Biochemist: A phenylalanine sits among arginines on a helix of our target, a Radical SAM core domain-containing protein from Dolichocephalovirinae.

The target sequence is MTFQTLISDQDASVNHILKTEDGGAFECRFVRRVDDYFIVYLSSHSGCDRACRMCHLTQTGQTMMTPATLADYYAQADQVIRHWFKSPDWVNRPNRINFNFMARGEPLANPHLFDGGLAKLERDIWRRQVFKLGVADAVFNLSTIMPASLPDRPLADLIGRSRRSVNLYYSLYSMRPQFRRRWLPKAMDPERALDRLAEFQQSAMSYDTPGEIVLHHSFIAGQNDEDETVEEIIAAVKARGMKTRFNCVRYNPYSPTQGSEPDEETLTRLTAKLATAFDAPQSRIVPRVGFDVKASCGMFLAPDALGALS

The starting 70-residue minibinder is MKSERDREIADRLLEEFRESLRRLYDSDVKDPAEIKRRKFEIIRDFQQKVYEANLDEEVYDRLLDKYEEI

Co-folded model of the target and the binder:
């Protein structure tokens, strides 16, 4: 019933784990790379059944889908922030906290976030956990594959407006059907997904605090790391007039049979190509952190490691 | 009443915050990075004063409604 905490020996990362009754867990994490802000990672589900081939949850059979309630999300954020506040790092107070819905599960498959839920959660977190602790700003980032199960309603109606920046990080990977059948079998058709994201962006531009659309995925050697694959993504984004940037996520394969990350030259070249095409110089390759506590991208505790926690 | 007293305190803190912002924007400072830095200092001072006032939750929420409109 209480969080178990794993503290990195390699960097400032911390992974907090709350076991769920279905045999899964909520993992929530602290990551800090710079003084200006730190990141709170939140789990949307106790596992994930979306069968993404690159995800360690898929590869370890952790298909549990207990959704985090708003109280569960709040408790995860509270655990991470209170642990930080009690640590020596508190004296290095950030200007902003980023709340990343990027741990276990899929936020756009969690109906608790729909129809005012996300806005209520953001308001409560910001007022009670951020502003009250003397941090001026908060940013909320939803990472999503745009699941096929997402209701066919405008995103602005589903996740609503907020006074805080709400950004959508879209894990596109490739426009090609063969790649998507193998690697993202439960993701929405990418043309339809981009249409809905473009629509959301247009509606959010009329709001006081418009959000960002970010392409947020890794390259997998021999699968999506060809220039033609990237050019197809560029063309699809430009056809819709979308403003975006690219975050290159490091690929952490579960095993060699799940492929490997391309070499650094390839990552740098393809990231620069996307940055130039989108006129988005803030595009970047995101550094690895928290590897020893399973807090790096796509990594999650395996069932035997969960069983070993008290 | 405590609620009335808290509302009076909140109104004064917000007015002081507005005045501090006004002075910054009326100043000779033109560098956007320096304006941002000074704005964060003003926000942090406001946050500290609000924390110290220990406002009733309803008053705190209404204060933040007004703050967010700025």

Structural biologist: The structures are predictions, and every binding outcome is inferred from them, not measured. Residues we number above 70 are the target's, the rest the binder's. Each round modifies the parent sequence, the best design so far.

Biochemist: First come R44→N, D61→L and E68→D. R44 touches target R93, D61 pairs with R127 and R128, and E68 meets W126, R127, R163 and R164. Tighter or looser?

Structural biologist: Far looser in the prediction, with no reliable pose. Removing an acid facing arginines may contribute.

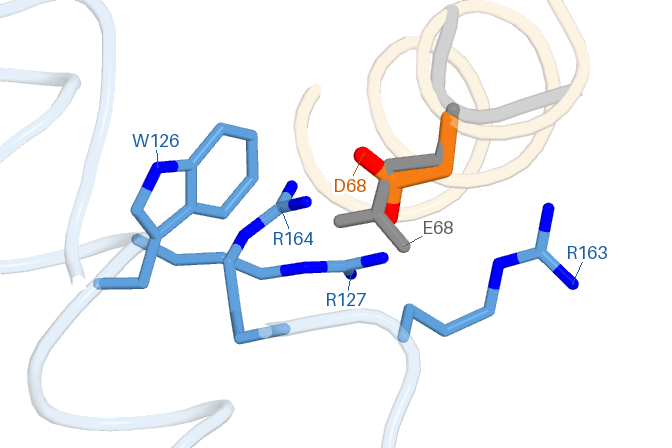
E68→D overlaid on the earlier pose, with the old side chain gray, the new orange, and target W126, R127, R163 and R164 blue. Dashes in these pictures mark polar contacts in a single prediction; the text goes by what most predictions agree on, which may be fewer bonds.

Biochemist: How would S3→K, Y51→K and E68→D change the interaction? S3 has no steady contact, Y51 grazes K132, and E68 pairs with arginines.

Structural biologist: They are predicted to strengthen it, giving a new parent sequence. Neither lysine engages the target. D68 hydrogen-bonds to W126 and keeps the R127 salt bridge, while V50 gains contact with F131. The shorter acid may fit better, but its effect isn't isolated.

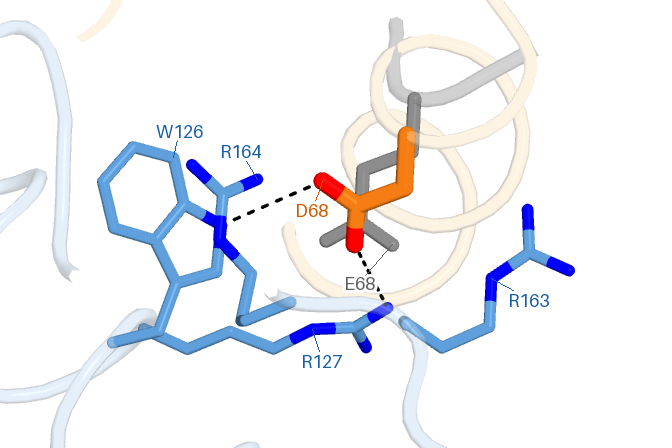
E68→D beside target W126, R127, R163 and R164.

Biochemist: Is binding diminished by V29→I and L64→M? Loop residue V29 has no lasting contact; L64, on helix 3, rests against R127 and F131.

Structural biologist: No, predicted binding is about the same, so neither is kept. Methionine, also hydrophobic, covers the same residues.

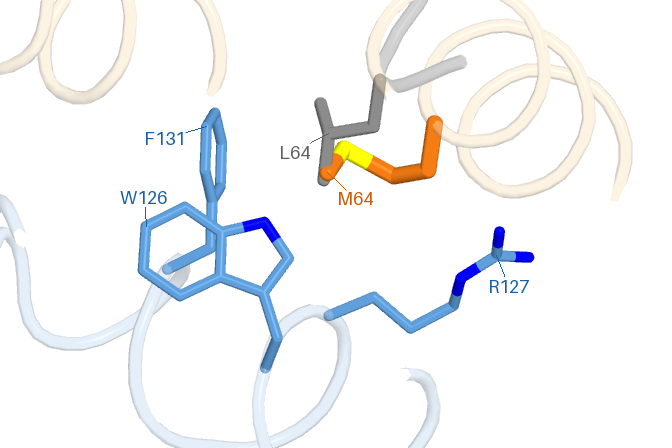
L64→M beside target W126, R127 and F131.

Biochemist: Are F40→N and E52→I, on helix 2, likely to be harmful? F40 lies against N95 and A136; E52 has no steady partner.

Structural biologist: No, they are predicted neutral, and the parent sequence stands. N40 still touches A136, suggesting the ring is dispensable.

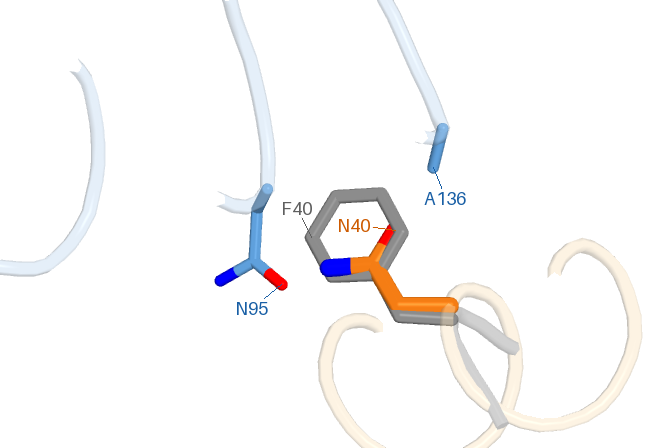
F40→N beside target N95 and A136.

Biochemist: Would I43→L with D61→E gain or lose affinity? I43 touches A136; D61 pairs with R128, and its backbone hydrogen-bonds to R127.

Structural biologist: A large loss is expected. L43 still touches A136, but E61 pairs with R127 instead, and the E57–R128 and Y67–F131 contacts disappear. Side-chain shape may matter even when chemistry is conserved.

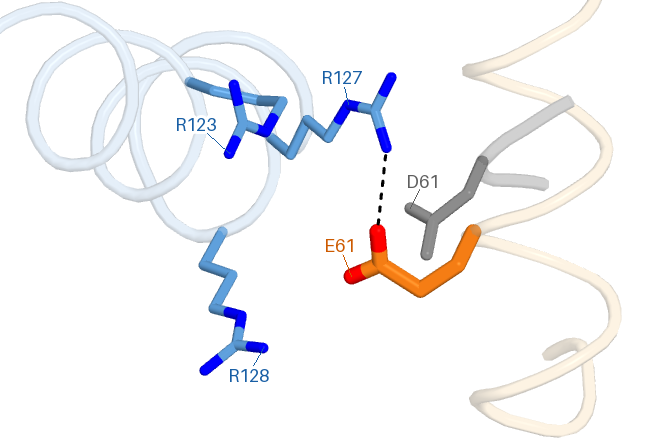
D61→E beside target R123, R127 and R128.

Biochemist: Describe the change from F40→N with L64→M. The old residues touch N95 and A136, and R127 and F131, respectively.

Structural biologist: Predicted affinity rises, and both are carried forward. N40 touches A136, M64 covers R127 and F131, and D68 now leans on R163. Neither substitution helped in its earlier pairing, and the contacts don't clearly explain the gain.

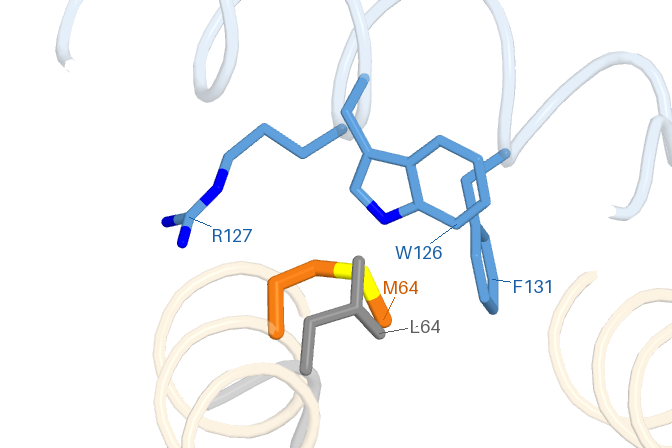
L64→M with target W126, R127 and F131.

Biochemist: Is the R44→N, Q47→I variant tighter or looser? R44 now hydrogen-bonds to N95 and the P94 backbone. Q47 touches F131 and G134 and hydrogen-bonds to the V135 backbone.

Structural biologist: Much looser, as modelled, with no dependable placement. Isoleucine's side chain cannot hydrogen-bond, and asparagine may be too short to reach the target loop.

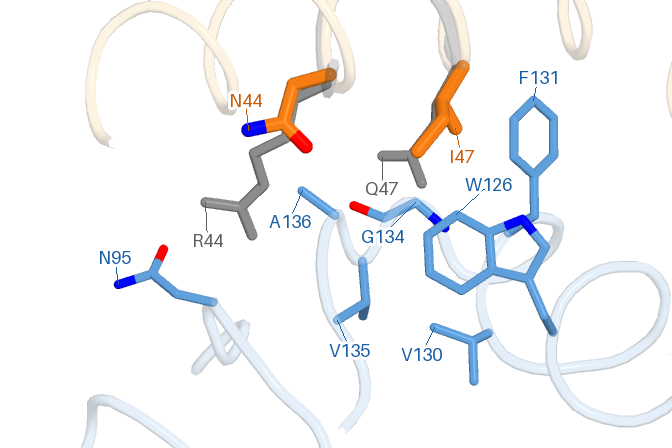
Q47→I and R44→N near target N95, F131, G134 and V135.

Biochemist: What would Q47→Y and D68→Y do? Q47 holds the V135 backbone; D68 pairs with R127 and R164 and contacts R163.

Structural biologist: They would greatly weaken the predicted interaction, leaving the pose uncertain. Bulky, uncharged rings may suit these polar contacts poorly.

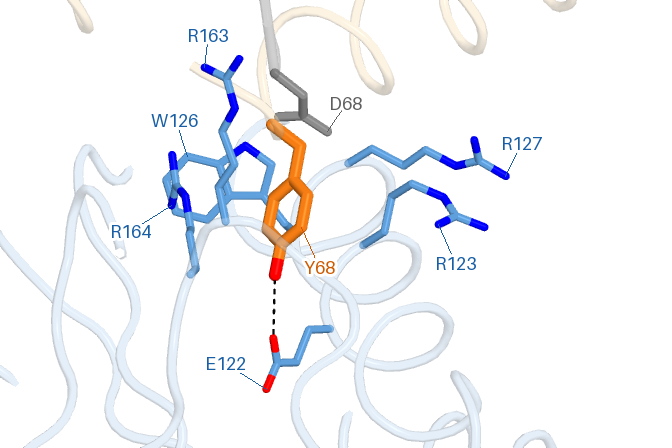
D68→Y near target W126, R127, R163 and R164.

Biochemist: Starting from those same contacts, do Q47→M and D68→W diminish binding?

Structural biologist: Yes, predicted binding drops sharply. M47 lies along F131 and G134 through A136, while W68 touches E122, R123, W126, F140 and R164. This packing apparently cannot replace the lost V135 hydrogen bond and D68 salt bridges.

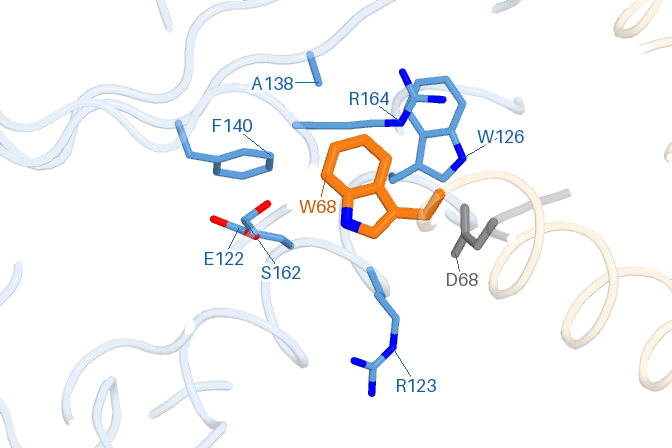
D68→W near target E122, R123, W126, F140 and R164.

Biochemist: Are K3→R, K36→A and N40→M likely to hurt? K3 has no steady contact, K36 brushes D137, and N40 touches A136.

Structural biologist: Yes, they are predicted to be harmful. R3 and A36 make no lasting contact, and M40 reaches N95 and A136. The lost Y67–W126 packing, or removing a positive charge near D137, might be responsible.

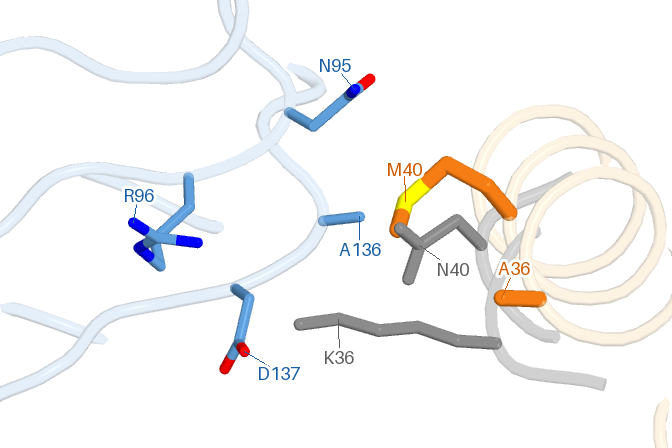
N40→M and K36→A near target N95, A136 and D137.

Biochemist: Would R44→K with D61→E gain or lose affinity? R44 bonds to P94 and N95, and D61 pairs with R128.

Structural biologist: It is expected to lose affinity. K44 keeps the N95 bond and touches A136, while E61 pairs with both R127 and R128. The missing P94 bond may matter, though E61 also featured in an earlier loss.

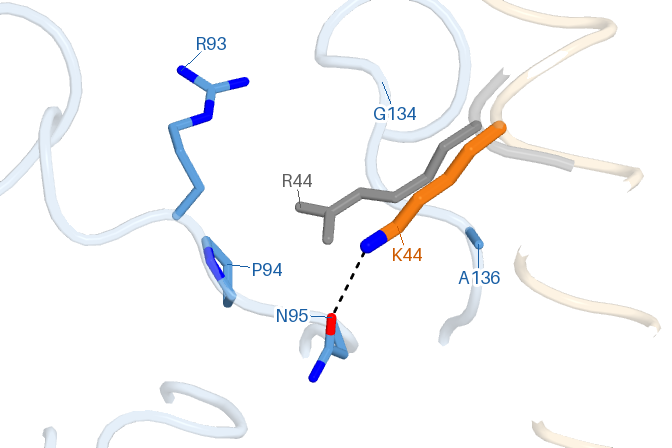
R44→K near target P94, N95 and A136.

Biochemist: How does affinity respond to Y60→F and M64→Y? Both old residues touch R127 and F131; Y60 also meets K132 and hydrogen-bonds to the R127 backbone.

Structural biologist: Predicted affinity falls steeply. F60 retains F131 and K132 but lacks the hydroxyl for that bond. Y64 keeps methionine's partners, yet its bulk may disturb D68, which loses its R127 salt bridge.

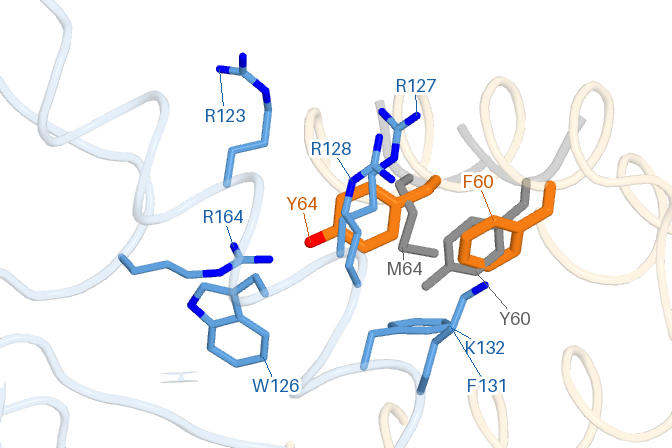
Y60→F and M64→Y near target W126, R127, F131 and K132.

Biochemist: Tighter or looser with R44→E and Y60→R? The old side chains bond to the P94 and R127 backbones, respectively.

Structural biologist: Far looser by prediction, without a trustworthy pose. Glutamate cannot donate arginine's hydrogen bonds, and R60 probably faces repulsion from the basic target helix.

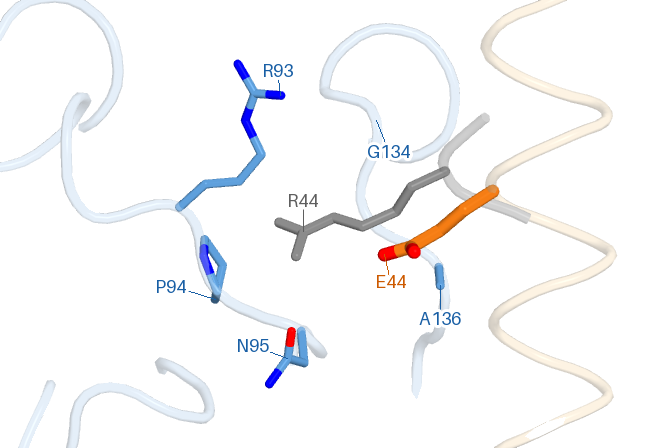
R44→E near target R93, P94 and N95.

Biochemist: How would R44→A, D61→N and D68→N alter the interaction? R44 holds P94 and N95, while the aspartates pair with R127, R128 and R164.

Structural biologist: This round is predicted to weaken it greatly, and no convincing pose emerges. The amides keep roughly the acids' shape without their charge, and alanine cannot reach the loop, so both helices may lose their grip.

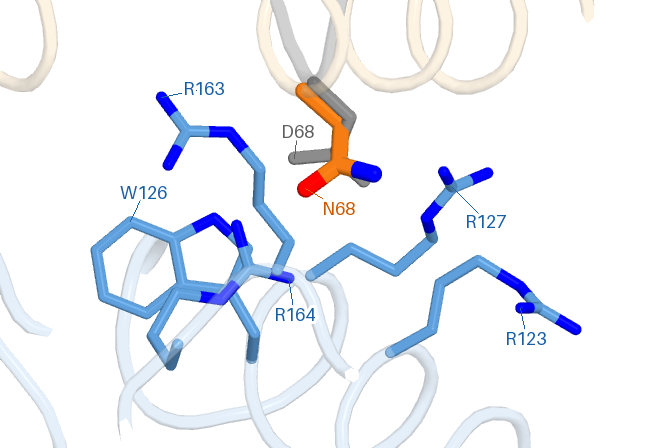
D68→N overlaid on the earlier pose, near target R127, R163 and R164.

Biochemist: Is binding diminished by N40→F, Y60→D and M64→H? N40 touches A136, while Y60 and M64 both cover R127 and F131.

Structural biologist: Yes, computed binding is greatly diminished. F40 meets A136 and D137, and H64 retains R127 and F131, but D60 makes no steady contact. Losing tyrosine's ring and hydroxyl is a plausible cause.

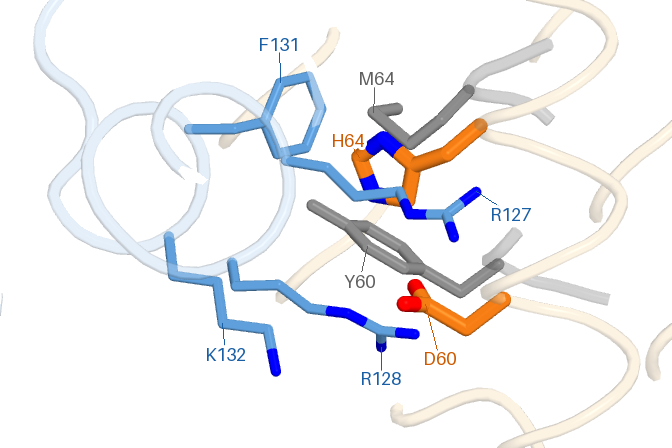
Y60→D and M64→H near target R127, R128, F131 and K132.

Biochemist: Which design is best overall?

Structural biologist: The one from round six, carrying S3→K, F40→N, Y51→K, L64→M and E68→D. It is predicted to bind far better than the start, with a confidently modelled interface.

Its sequence is MKKERDREIADRLLEEFRESLRRLYDSDVKDPAEIKRRKNEIIRDFQQKVKEANLDEEVYDRLMDKYDEI

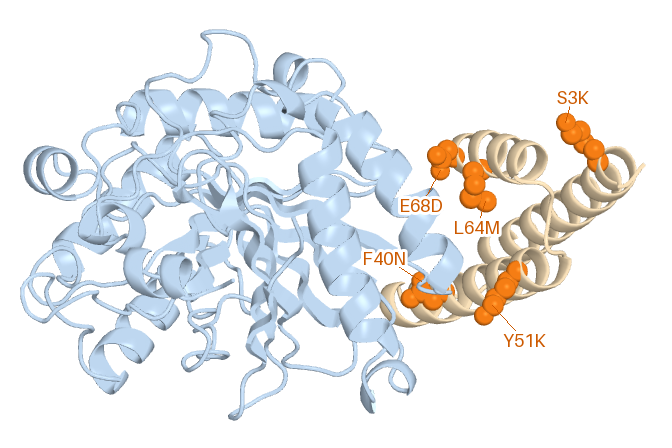
The final complex, with the target pale blue, the binder pale orange, and side chains differing from the start as orange spheres.

Biochemist: What does this target want from a binder?

Structural biologist: The predictions favor hydrophobic packing around target F131, supplied by binder F46, V50, Y60, M64 and Y67, with I43 and N40 against A136. They favor side chains that hydrogen-bond to the target's backbone: arginine at 44, glutamine at 47 and tyrosine at 60. Short acids at 61, 65 and 68 complement target R127, R128 and R164.

They disfavor replacing those hydrogen-bond donors, neutralizing the acids at 61 and 68, lengthening D61, or placing an aromatic ring at 68. Because every round combines substitutions, each single-position preference remains an inference.